# Sequence changes in a minibinder designed against MutT

The target is a bacterial protein annotated as the DNA mismatch repair protein MutT, and the sequence used here may cover just one domain of it. The site includes its N-terminal loop, a strand running from about residue 75 to 82, parts of a second strand and one face of a helix near the C terminus.

Target sequence: MLRRIDLEEPKIYAAGILLFSLEPKLRFLLLRHRTRWDLPKGHMEHSESLKECAFREFYEETGIYPDLIRLIDGFQYQTQYYTKTRKFQSKPILKELNIFLGLIDHTPDVKLTEHSHFEWIEWAPPHKIQFETIDPLLAEVEKFWKSYI

The starting minibinder, 69 residues long: QLDLSSGNWRTLYLPIQVRTRDSGGIYVVRTYVVKFEYDADEITEEELAEELEEELEEVIEEILERLRR

Computed backbone of the complex, before any changes:
């Protein structure tokens, strides 16, 4: 017997930016935390929008000023997942991550805070960098850009 | 009524991805996660697949309704 649990509303919202640098070549920024690649992102604070959160977290993690970054209005990537906590064996909670696509004219300096290192990766799809979290996002970006042609 | 006190209950998380392009040309990719529970001692793989297929139709309609809000 199969039982469906009704669709839940997320308890936590997060936002981040996949940033592309146009010159000298089209490249995108990934950050390294321990053994995994990640995007600059974080949890939404009270009274801020998802875009405000994405810019705030991006600056905090990279030192790249928000006024240098242009968001592409035609793209949004939203993903939901359940997360567990170790401390109290808590019931998994639903989290939603929103990724915006950003552009910057020239590759800036990156000033890391909590990540171990960073890499500007040349855009050459299909990418096989990290199956669970990065590769699906990059595949959708490729589809989006092909639809412009 | 379900009797959840018996059997070997398992949880299945099913991601459902929806791609939309609205009249303004905005490309949005959304992934929802649907949670199912089932009694592994009371259902075969064939029966589970059949019940999932039926439930997916209802889940898709619910997701579409949320998108219209």
């Amino acid at each position: 017997m199969l039982r469906r649990i009704d669709l839940e509303e997320p308890k936590i919202y997060a936002a981040g930016i996949l940033l592309f640098s146009l010159e000298p070549k089209l490249r995108f920024l990934l950050l390294r935390h321990r053994t995994r690649w990640d995007l600059p992102k974080g949890h939404m604070e009270h009274s801020e929008s998802l875009k405000e959160c994405a810019f705030r977290e991006f600056y905090e993690e990279t030192g790249i000023y928000p006024d240098l970054i242009r968001l592409i209005d035609g793209f949004q990537y939203q993903t939901q997942y359940y997360t567990k906590t170790r401390k109290f064996q808590s019931k998994p909670i639903l989290k939603e991550l929103n990724i915006f696509l950003g552009l910057i004219d020239h590759t800036p300096d990156v000033k890391l805070t909590e990540h171990s290192h960073f890499e500007w990766i040349e855009w050459a799809p299909p990418h096989k960098i990290q199956f669970e979290t990065i590769d699906p996002l990059l595949a959708e970006v490729e589809k989006f850009w092909k639809s412009y042609i | 009524q379900l009797d959840l006190s018996s059997g070997n209950w398992r949880t299945l998380y099913l991601p459902i991805q929806v791609r939309t392009r609205d009249s303004g040309g905005i490309y949005v990719v959304r992934t929802y996660v649907v949670k199912f529970e089932y009694d592994a001692d009371e259902i075969t793989e064939e029966e589970l697949a059949e019940e999932l297929e039926e439930e997916l139709e209802e889940v898709i309609e619910e997701i579409l309704e949320r998108l219209r809000r």

All structures here are computed, and every change in binding reflects a model's assessment of the interface, not a measurement. Each mutant is compared with its parent, the best design up to that point. The first parent is the starting design, which the model cannot place reliably on the target.

## 1. Val59Ile

Does Val59Ile make the binder hold the target more tightly or more loosely? Neither: it is predicted to bind about as well as the parent, which stays.

Isoleucine adds one carbon to a hydrophobic side chain in the binder's helix. Neither version docks convincingly, so there are no contacts to compare.

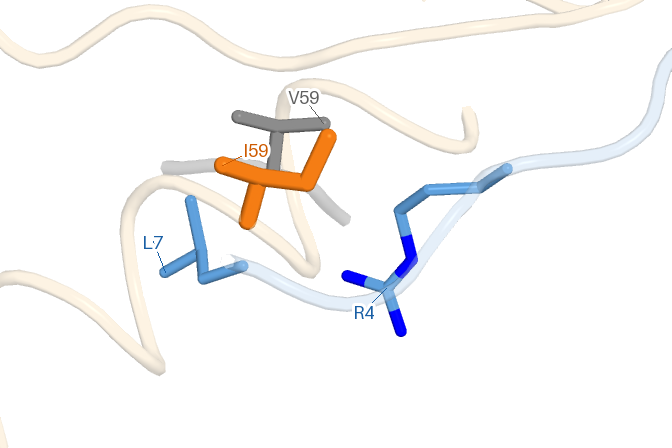
Val59Ile with target Arg4 and Leu7, showing the old side chain in gray, the new one in orange and the target's residues in blue. In every panel, a dashed line is a polar contact in that particular model; the discussion ignores those that don't recur across predictions.

## 2. Trp9Tyr/Arg19Glu/Tyr27Pro

Does Trp9Tyr/Arg19Glu/Tyr27Pro reduce the binder's hold? Yes, the predicted hold is reduced, and the mutant is dropped.

The binder's first strand gets a smaller ring at position 9 and a reversed charge at 19. Its second strand gets a proline, which lacks the backbone NH used in strand pairing. Any of these could hurt, and with both designs uncertainly placed, contacts cannot say which.

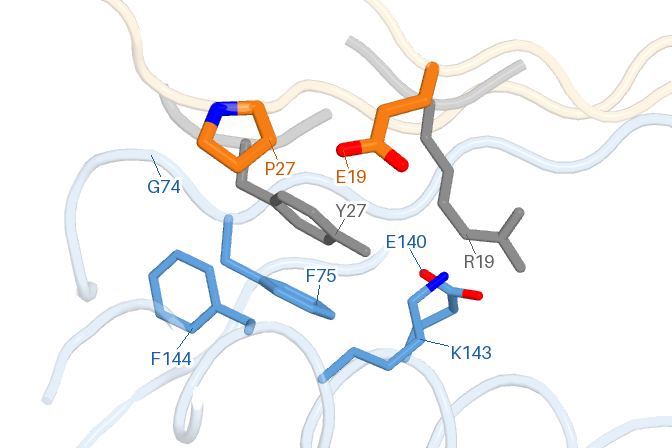
Tyr27Pro and Arg19Glu with target Gly74, Phe75, Glu140, Lys143 and Phe144.

## 3. Glu37Tyr/Glu51Tyr

Is the Glu37Tyr/Glu51Tyr mutant a better or a worse binder? In the model it stays comparable, so the parent is kept.

Some contacts do emerge. On the binder's second strand, Tyr37 forms a backbone hydrogen bond with target Arg3 and rests against target Ile5, while Tyr51 in the binder's helix meets target Leu2. Aromatic rings are plausible partners for these greasy side chains, but the contacts bring no clear gain.

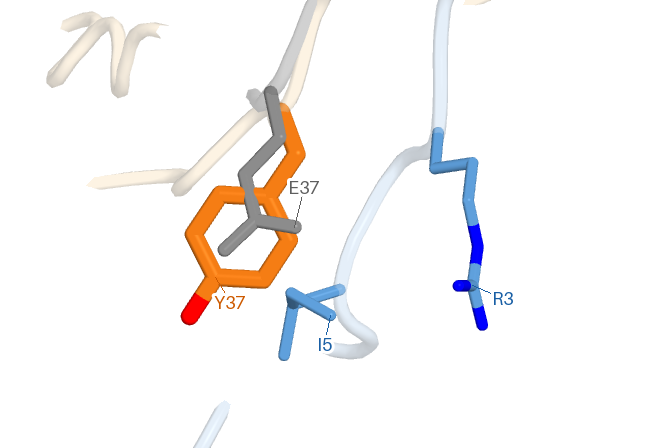
Glu37Tyr with target Arg3 and Ile5.

## 4. Arg21Thr/Arg69His

True or false: Arg21Thr/Arg69His changes binding very little. True, as far as the prediction goes, and the parent remains.

The binder gives up arginines in its first strand and at its C terminus. Its placement is still uncertain, so this says little about what either position could do in a docked design.

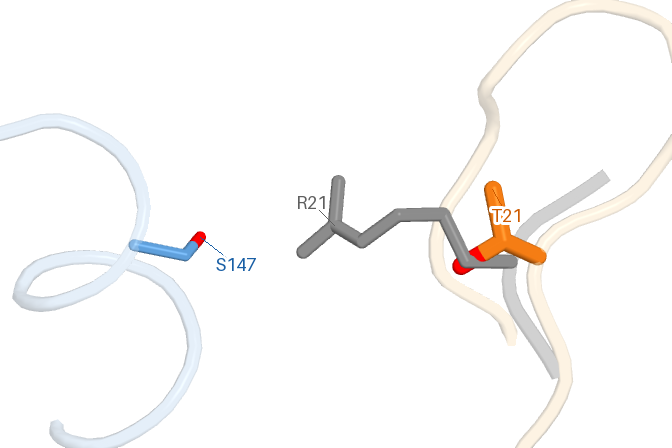
Arg21Thr with target Ser147.

## 5. Val33Met/Ile43Leu/Val59Tyr

Is Val33Met/Ile43Leu/Val59Tyr a neutral change? Yes, it is predicted to be neutral, and it is not carried forward.

These substitutions reshape largely nonpolar side chains in the binder's second strand, the following loop and the helix. The model still finds no dependable way to dock it.

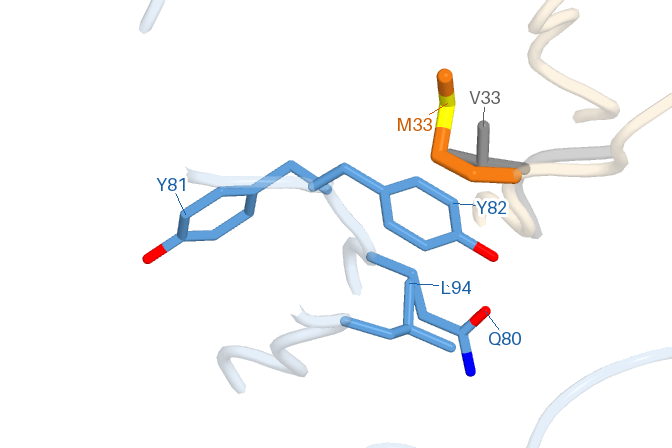
Val33Met with target Gln80, Tyr81, Tyr82 and Leu94.

## 6. Val29Ala

Does the Val29Ala mutant bind more tightly or more loosely? More tightly, the model predicts, and it becomes the parent.

The binder now has a defined position. Ala29, in its second strand, forms backbone hydrogen bonds with target Gln76 and Gln78, and its methyl group sits against target Glu140. The binder is pairing with a target strand, as neighbors do in a sheet. Valine could make the same backbone bonds, so the contacts do not explain why alanine helps here.

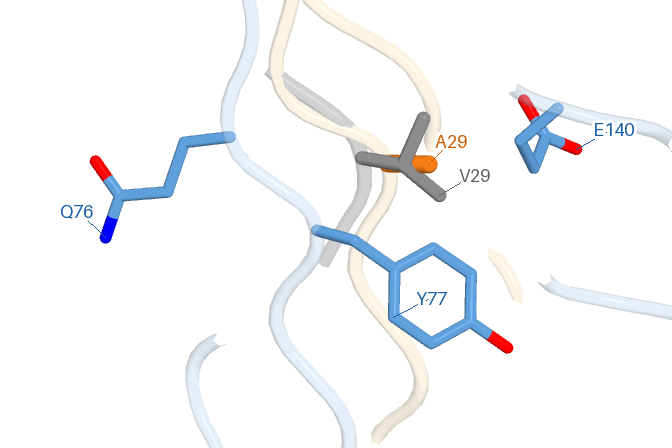
Val29Ala with target Gln76, Tyr77 and Glu140.

## 7. Arg21Gln

Does Arg21Gln loosen the binder's grip? Yes, the computed grip is weaker, so the Ala29 parent stays.

In that parent, binder Arg21 hydrogen bonds to Ser147 on the target's helix. With glutamine, the whole binder loses its reliable placement. Arginine's reach or charge probably helps hold it there. The earlier threonine at this position was tested when there was no settled interface to lose.

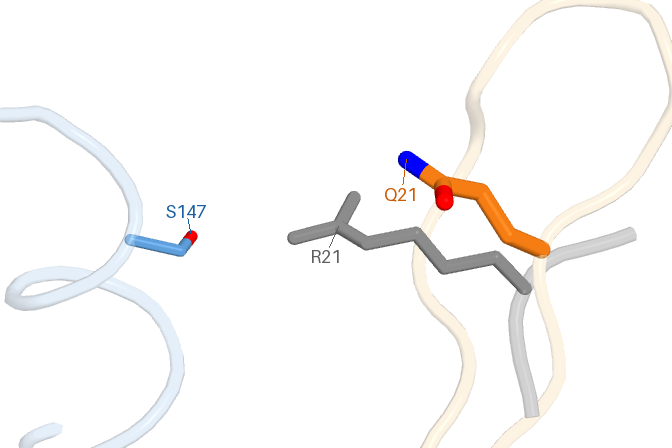
Arg21Gln with target Ser147.

## 8. Ala29Val/Tyr32Glu/Lys35Ala

Does Ala29Val/Tyr32Glu/Lys35Ala make a better or a worse binder? A far better one by prediction, and all three substitutions carry forward.

All lie on the binder's second strand. Val29 keeps the backbone bonds and the Glu140 contact, and also reaches target Tyr77. Glu32 lies against target Gln80, as the tyrosine did. Ala35 retains its backbone bond and contact with target Ile5 and adds target Leu7, a hydrophobic setting that may suit a methyl better than a charged lysine.

Elsewhere, binder Ile26 meets target Gln76, binder Arg30 forms a salt bridge with target Glu96, and binder Val33 gains a backbone hydrogen bond to target Gln80. Target Arg4 loses its contact with binder Val34 and its salt bridge with binder Glu55, and target Leu7 parts from binder Glu62.

No single substitution can take the credit. But the mutant differs from the starting design only at 32 and 35, so valine at 29 evidently works given the right surroundings.

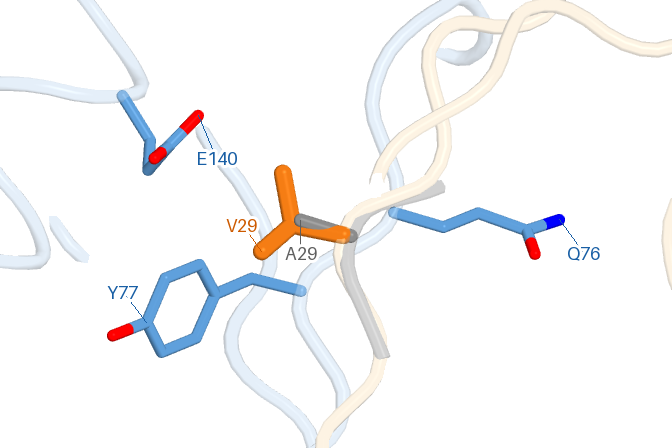
Ala29Val with target Gln76, Tyr77 and Glu140.

## 9. Ile26Val

True or false: Ile26Val makes little difference to binding. False: predicted binding improves, and this mutant is the new parent.

Near the start of the binder's second strand, Ile26 touches target Gly74 and Gln76. Valine keeps both and adds target Phe75. It retains the branched shape that favors strands, and being a carbon shorter may let it settle closer.

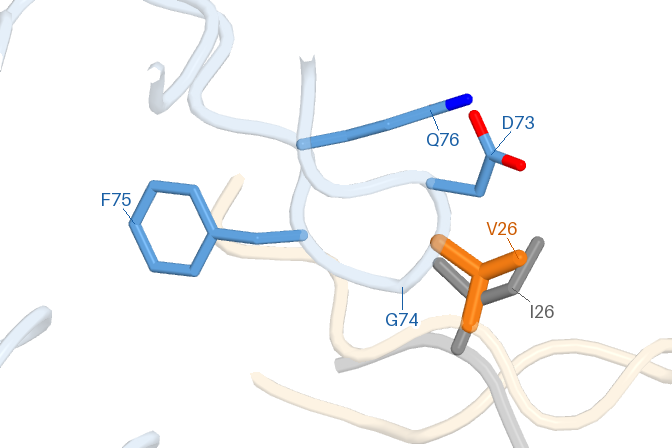
Ile26Val with target Asp73, Gly74, Phe75 and Gln76.

## 10. Thr31Asn/Ile43Ala/Glu62Tyr

Is Thr31Asn/Ile43Ala/Glu62Tyr neutral for binding? No, it is predicted to be strongly detrimental, and it is discarded.

Binder Asn31 preserves threonine's backbone bonds to target Gln78 and Gln80 and its contact with Thr79. It even adds hydrogen bonds to target Tyr77 and the Gln78 backbone, while binder Asp39 gains a backbone bond with target Met1. Binder position 43 only grazes Met1 either way.

However, Tyr62 in the binder's helix cannot replace glutamate's salt bridge with target Arg4 and finds no steady partner. Binder Val33 also loses its backbone bond to target Gln80 and its packing with Gln80 and Leu94. These losses may outweigh the new hydrogen bonds, though the blame cannot be divided among the substitutions.

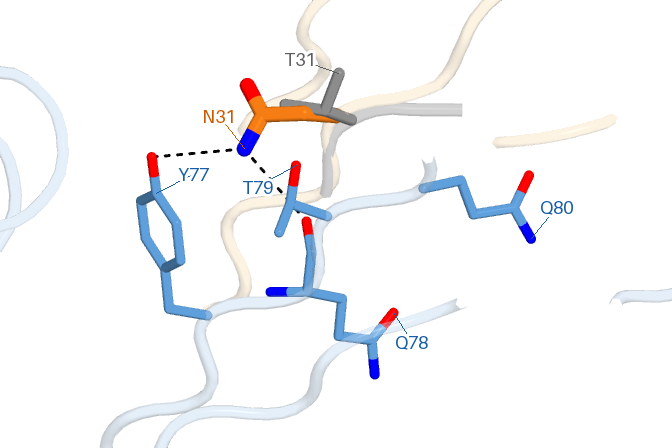
Thr31Asn with target Tyr77, Gln78, Thr79 and Gln80.

## 11. Thr11Tyr/Arg19Asn/Tyr27Val

Does the Thr11Tyr/Arg19Asn/Tyr27Val mutant bind more tightly or more loosely? Much more loosely in the model, so the parent stands.

The mutant no longer docks reliably. In the parent, binder Thr11 merely brushes target Ile5, but binder Arg19 forms a salt bridge with target Glu140, despite the like charge of target Lys143 nearby. Binder Tyr27 pairs its backbone with target Gly74 and Gln76, sets its ring against Phe75 and Phe144, and hydrogen bonds to Glu140. Asparagine lacks the charge and valine the ring and hydroxyl, making these the likelier causes.

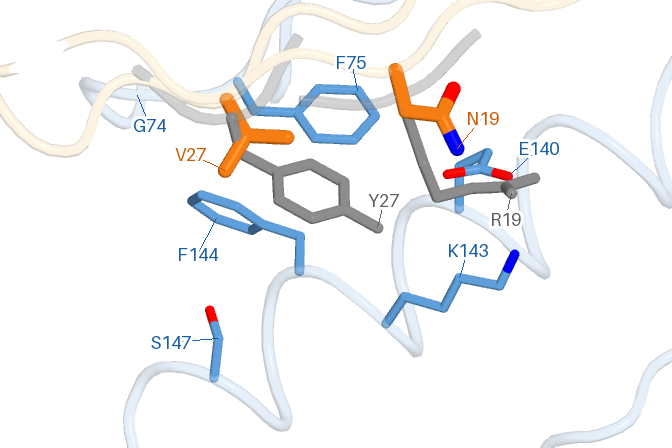
Tyr27Val and Arg19Asn with target Gly74, Phe75, Glu140, Lys143, Phe144 and Ser147.

## 12. Glu42Gln

Does Glu42Gln weaken the binder's hold? No, the modelled hold is about the same, and Glu42 is retained.

This binder loop residue has only glancing contact with target Met1, before and after. Its charge appears to matter little at the rim of the interface.

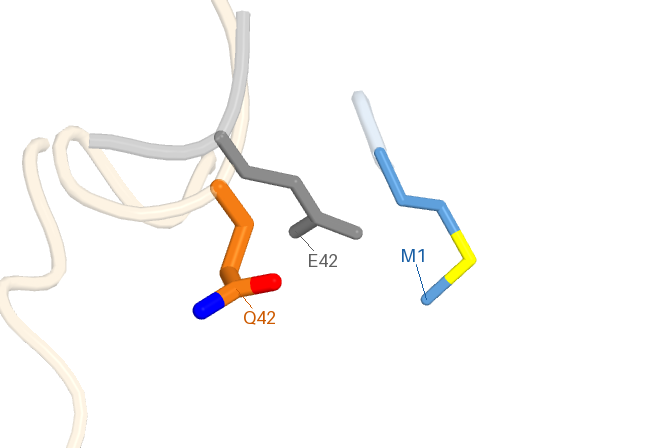
Glu42Gln with target Met1.

## 13. Glu32Trp/Tyr38Trp/Leu52Ile

Does Glu32Trp/Tyr38Trp/Leu52Ile give a better or a worse binder? A far worse one, the model predicts, and it is set aside.

In the parent, binder Glu32 just skims target Gln80, while Tyr38 on the binder's strand and Leu52 on its helix both press against target Leu2. The mutant has no trustworthy placement. A larger ring and a differently branched side chain may spoil the fit around Leu2, though the bulky Trp32 could also contribute.

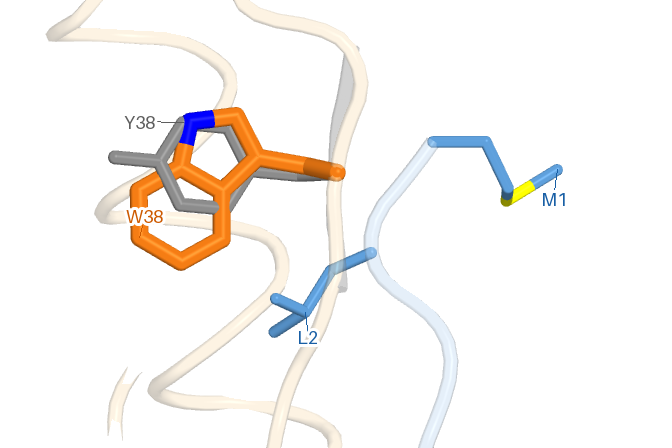
Tyr38Trp with target Met1 and Leu2, the mutant laid onto the earlier design's pose.

## 14. Tyr27Val/Val28Phe

True or false: Tyr27Val/Val28Phe leaves binding much as it was. False: predicted binding deteriorates sharply, and the parent is unchanged.

Reliable docking is lost again. The binder gives up the Tyr27 ring beside target Phe75 and Phe144, and Val28, which lay against target Gln76, becomes much larger. Adjacent side chains point to opposite sides of a strand, so Phe28 is unlikely to stand in for the missing ring. Every mutant lacking Tyr27 has fared worse, though each carries other substitutions too.

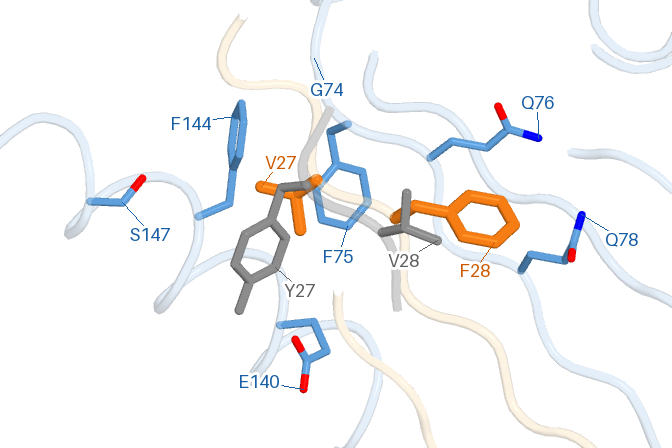
Tyr27Val and Val28Phe with target Gly74, Phe75, Gln76, Gln78, Glu140, Phe144 and Ser147.

## 15. Val29Thr/Glu32Met/Phe36Met

Is Val29Thr/Glu32Met/Phe36Met a neutral change? No, it is computed to be highly detrimental, and none of it is kept.

The binder shifts on the target. Its Thr29 only brushes target Gln78, losing valine's backbone bonds and its contacts with Tyr77 and Glu140. Binder Met32 now meets target Glu9, while Met36 retains phenylalanine's contacts with target Leu2, Arg3 and Arg4.

Binder Gln17, Arg30 and Thr31 pick up contacts with target Gln78, Glu9 and Gln80, respectively. But binder Arg19 and Arg21 let go of Glu140 and Ser147 on the target's helix. A polar hydroxyl at 29 may disturb a spot that has accepted nonpolar alanine and valine, although this mutant does not isolate it.

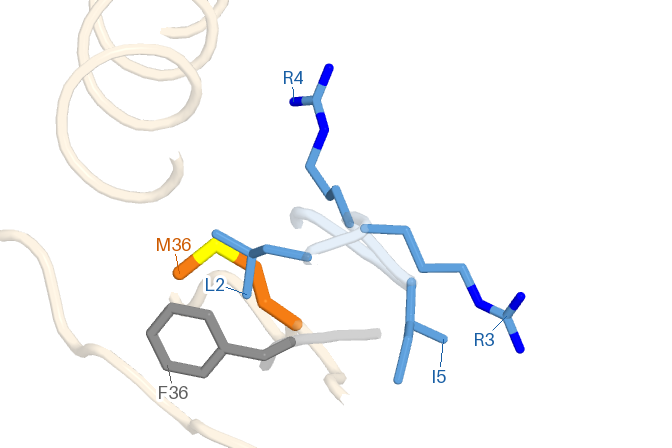
Phe36Met with target Leu2, Arg3, Arg4 and Ile5.

## 16. Gln17Lys/Val33Ile

Does the Gln17Lys/Val33Ile mutant bind more tightly or more loosely? It is predicted to bind more tightly, and both substitutions are kept.

On the binder's first strand, Gln17 hardly reaches target Tyr77, whereas Lys17 lies along target Glu140 and forms a salt bridge with it. Binder Ile33 keeps valine's backbone bond to target Gln80 and its contacts with Leu7, Gln80, Tyr82 and Leu94, and extends to Tyr81. Both the added charge and the fuller hydrophobic packing make chemical sense, and either or both could account for the gain.

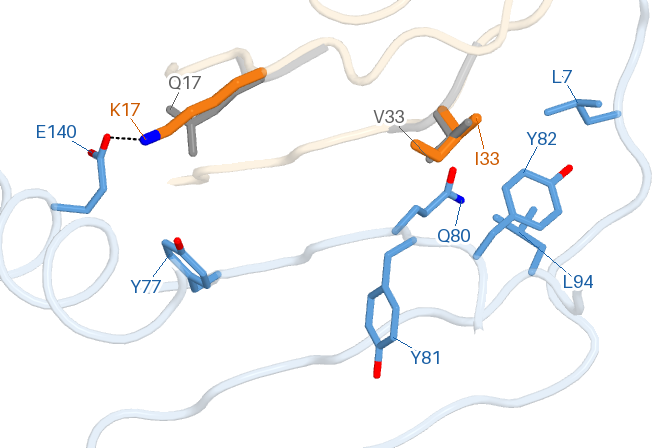
Val33Ile and Gln17Lys with target Leu7, Tyr77, Gln80, Tyr81, Tyr82, Leu94 and Glu140.

## What the target asks of a binder

The best design overall is this last mutant, which differs from the start by Gln17Lys/Ile26Val/Tyr32Glu/Val33Ile/Lys35Ala. The model places it confidently and predicts far better binding than for the starting design.

Final sequence: QLDLSSGNWRTLYLPIKVRTRDSGGVYVVRTEIVAFEYDADEITEEELAEELEEELEEVIEEILERLRR

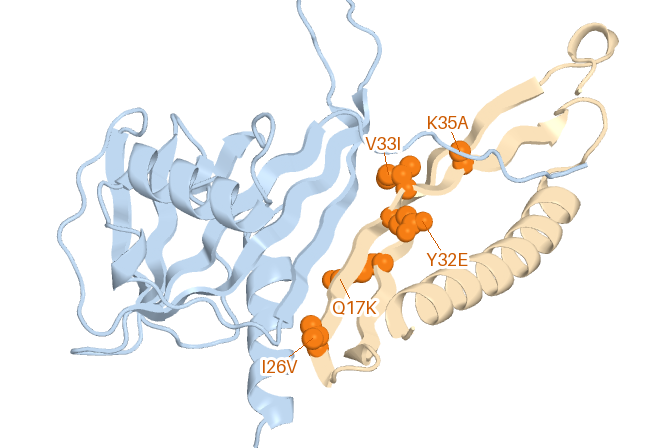
The final complex, with the target in pale blue, the binder in pale orange and the side chains that differ from the start as orange spheres.

The predictions favor a long binder strand that pairs with two stretches of target backbone. Binder positions 27, 29, 31 and 33 follow target Gly74 to Gln80, while 35 and 37 pair with target Ile5 and Arg3. Along this strand, the favored side chains are valine at 26, tyrosine at 27 against target Phe75 and Phe144, and a small nonpolar residue at 29. The best design also has isoleucine at 33, among target Leu7, Tyr81, Tyr82 and Leu94, and alanine at 35.

Around the strand, the predictions favor long, positive side chains facing the target's helix: binder Lys17 and Arg19 at Glu140, and Arg21 at Ser147. Binder Arg30 pairs with target Glu96, and binder Glu62 with target Arg4. Binder Phe36, Tyr38, Leu48 and Leu52 give target Leu2 a hydrophobic surround.

The clearest thing to avoid is glutamine in place of binder Arg21. Evidence from combined substitutions also argues against removing the binder's Tyr27 ring, giving up its charges at 19 and 62, making position 29 polar or reshaping the pocket for target Leu2. In these predictions, extra hydrogen bonds do not rescue a design that loses its packing and salt bridges.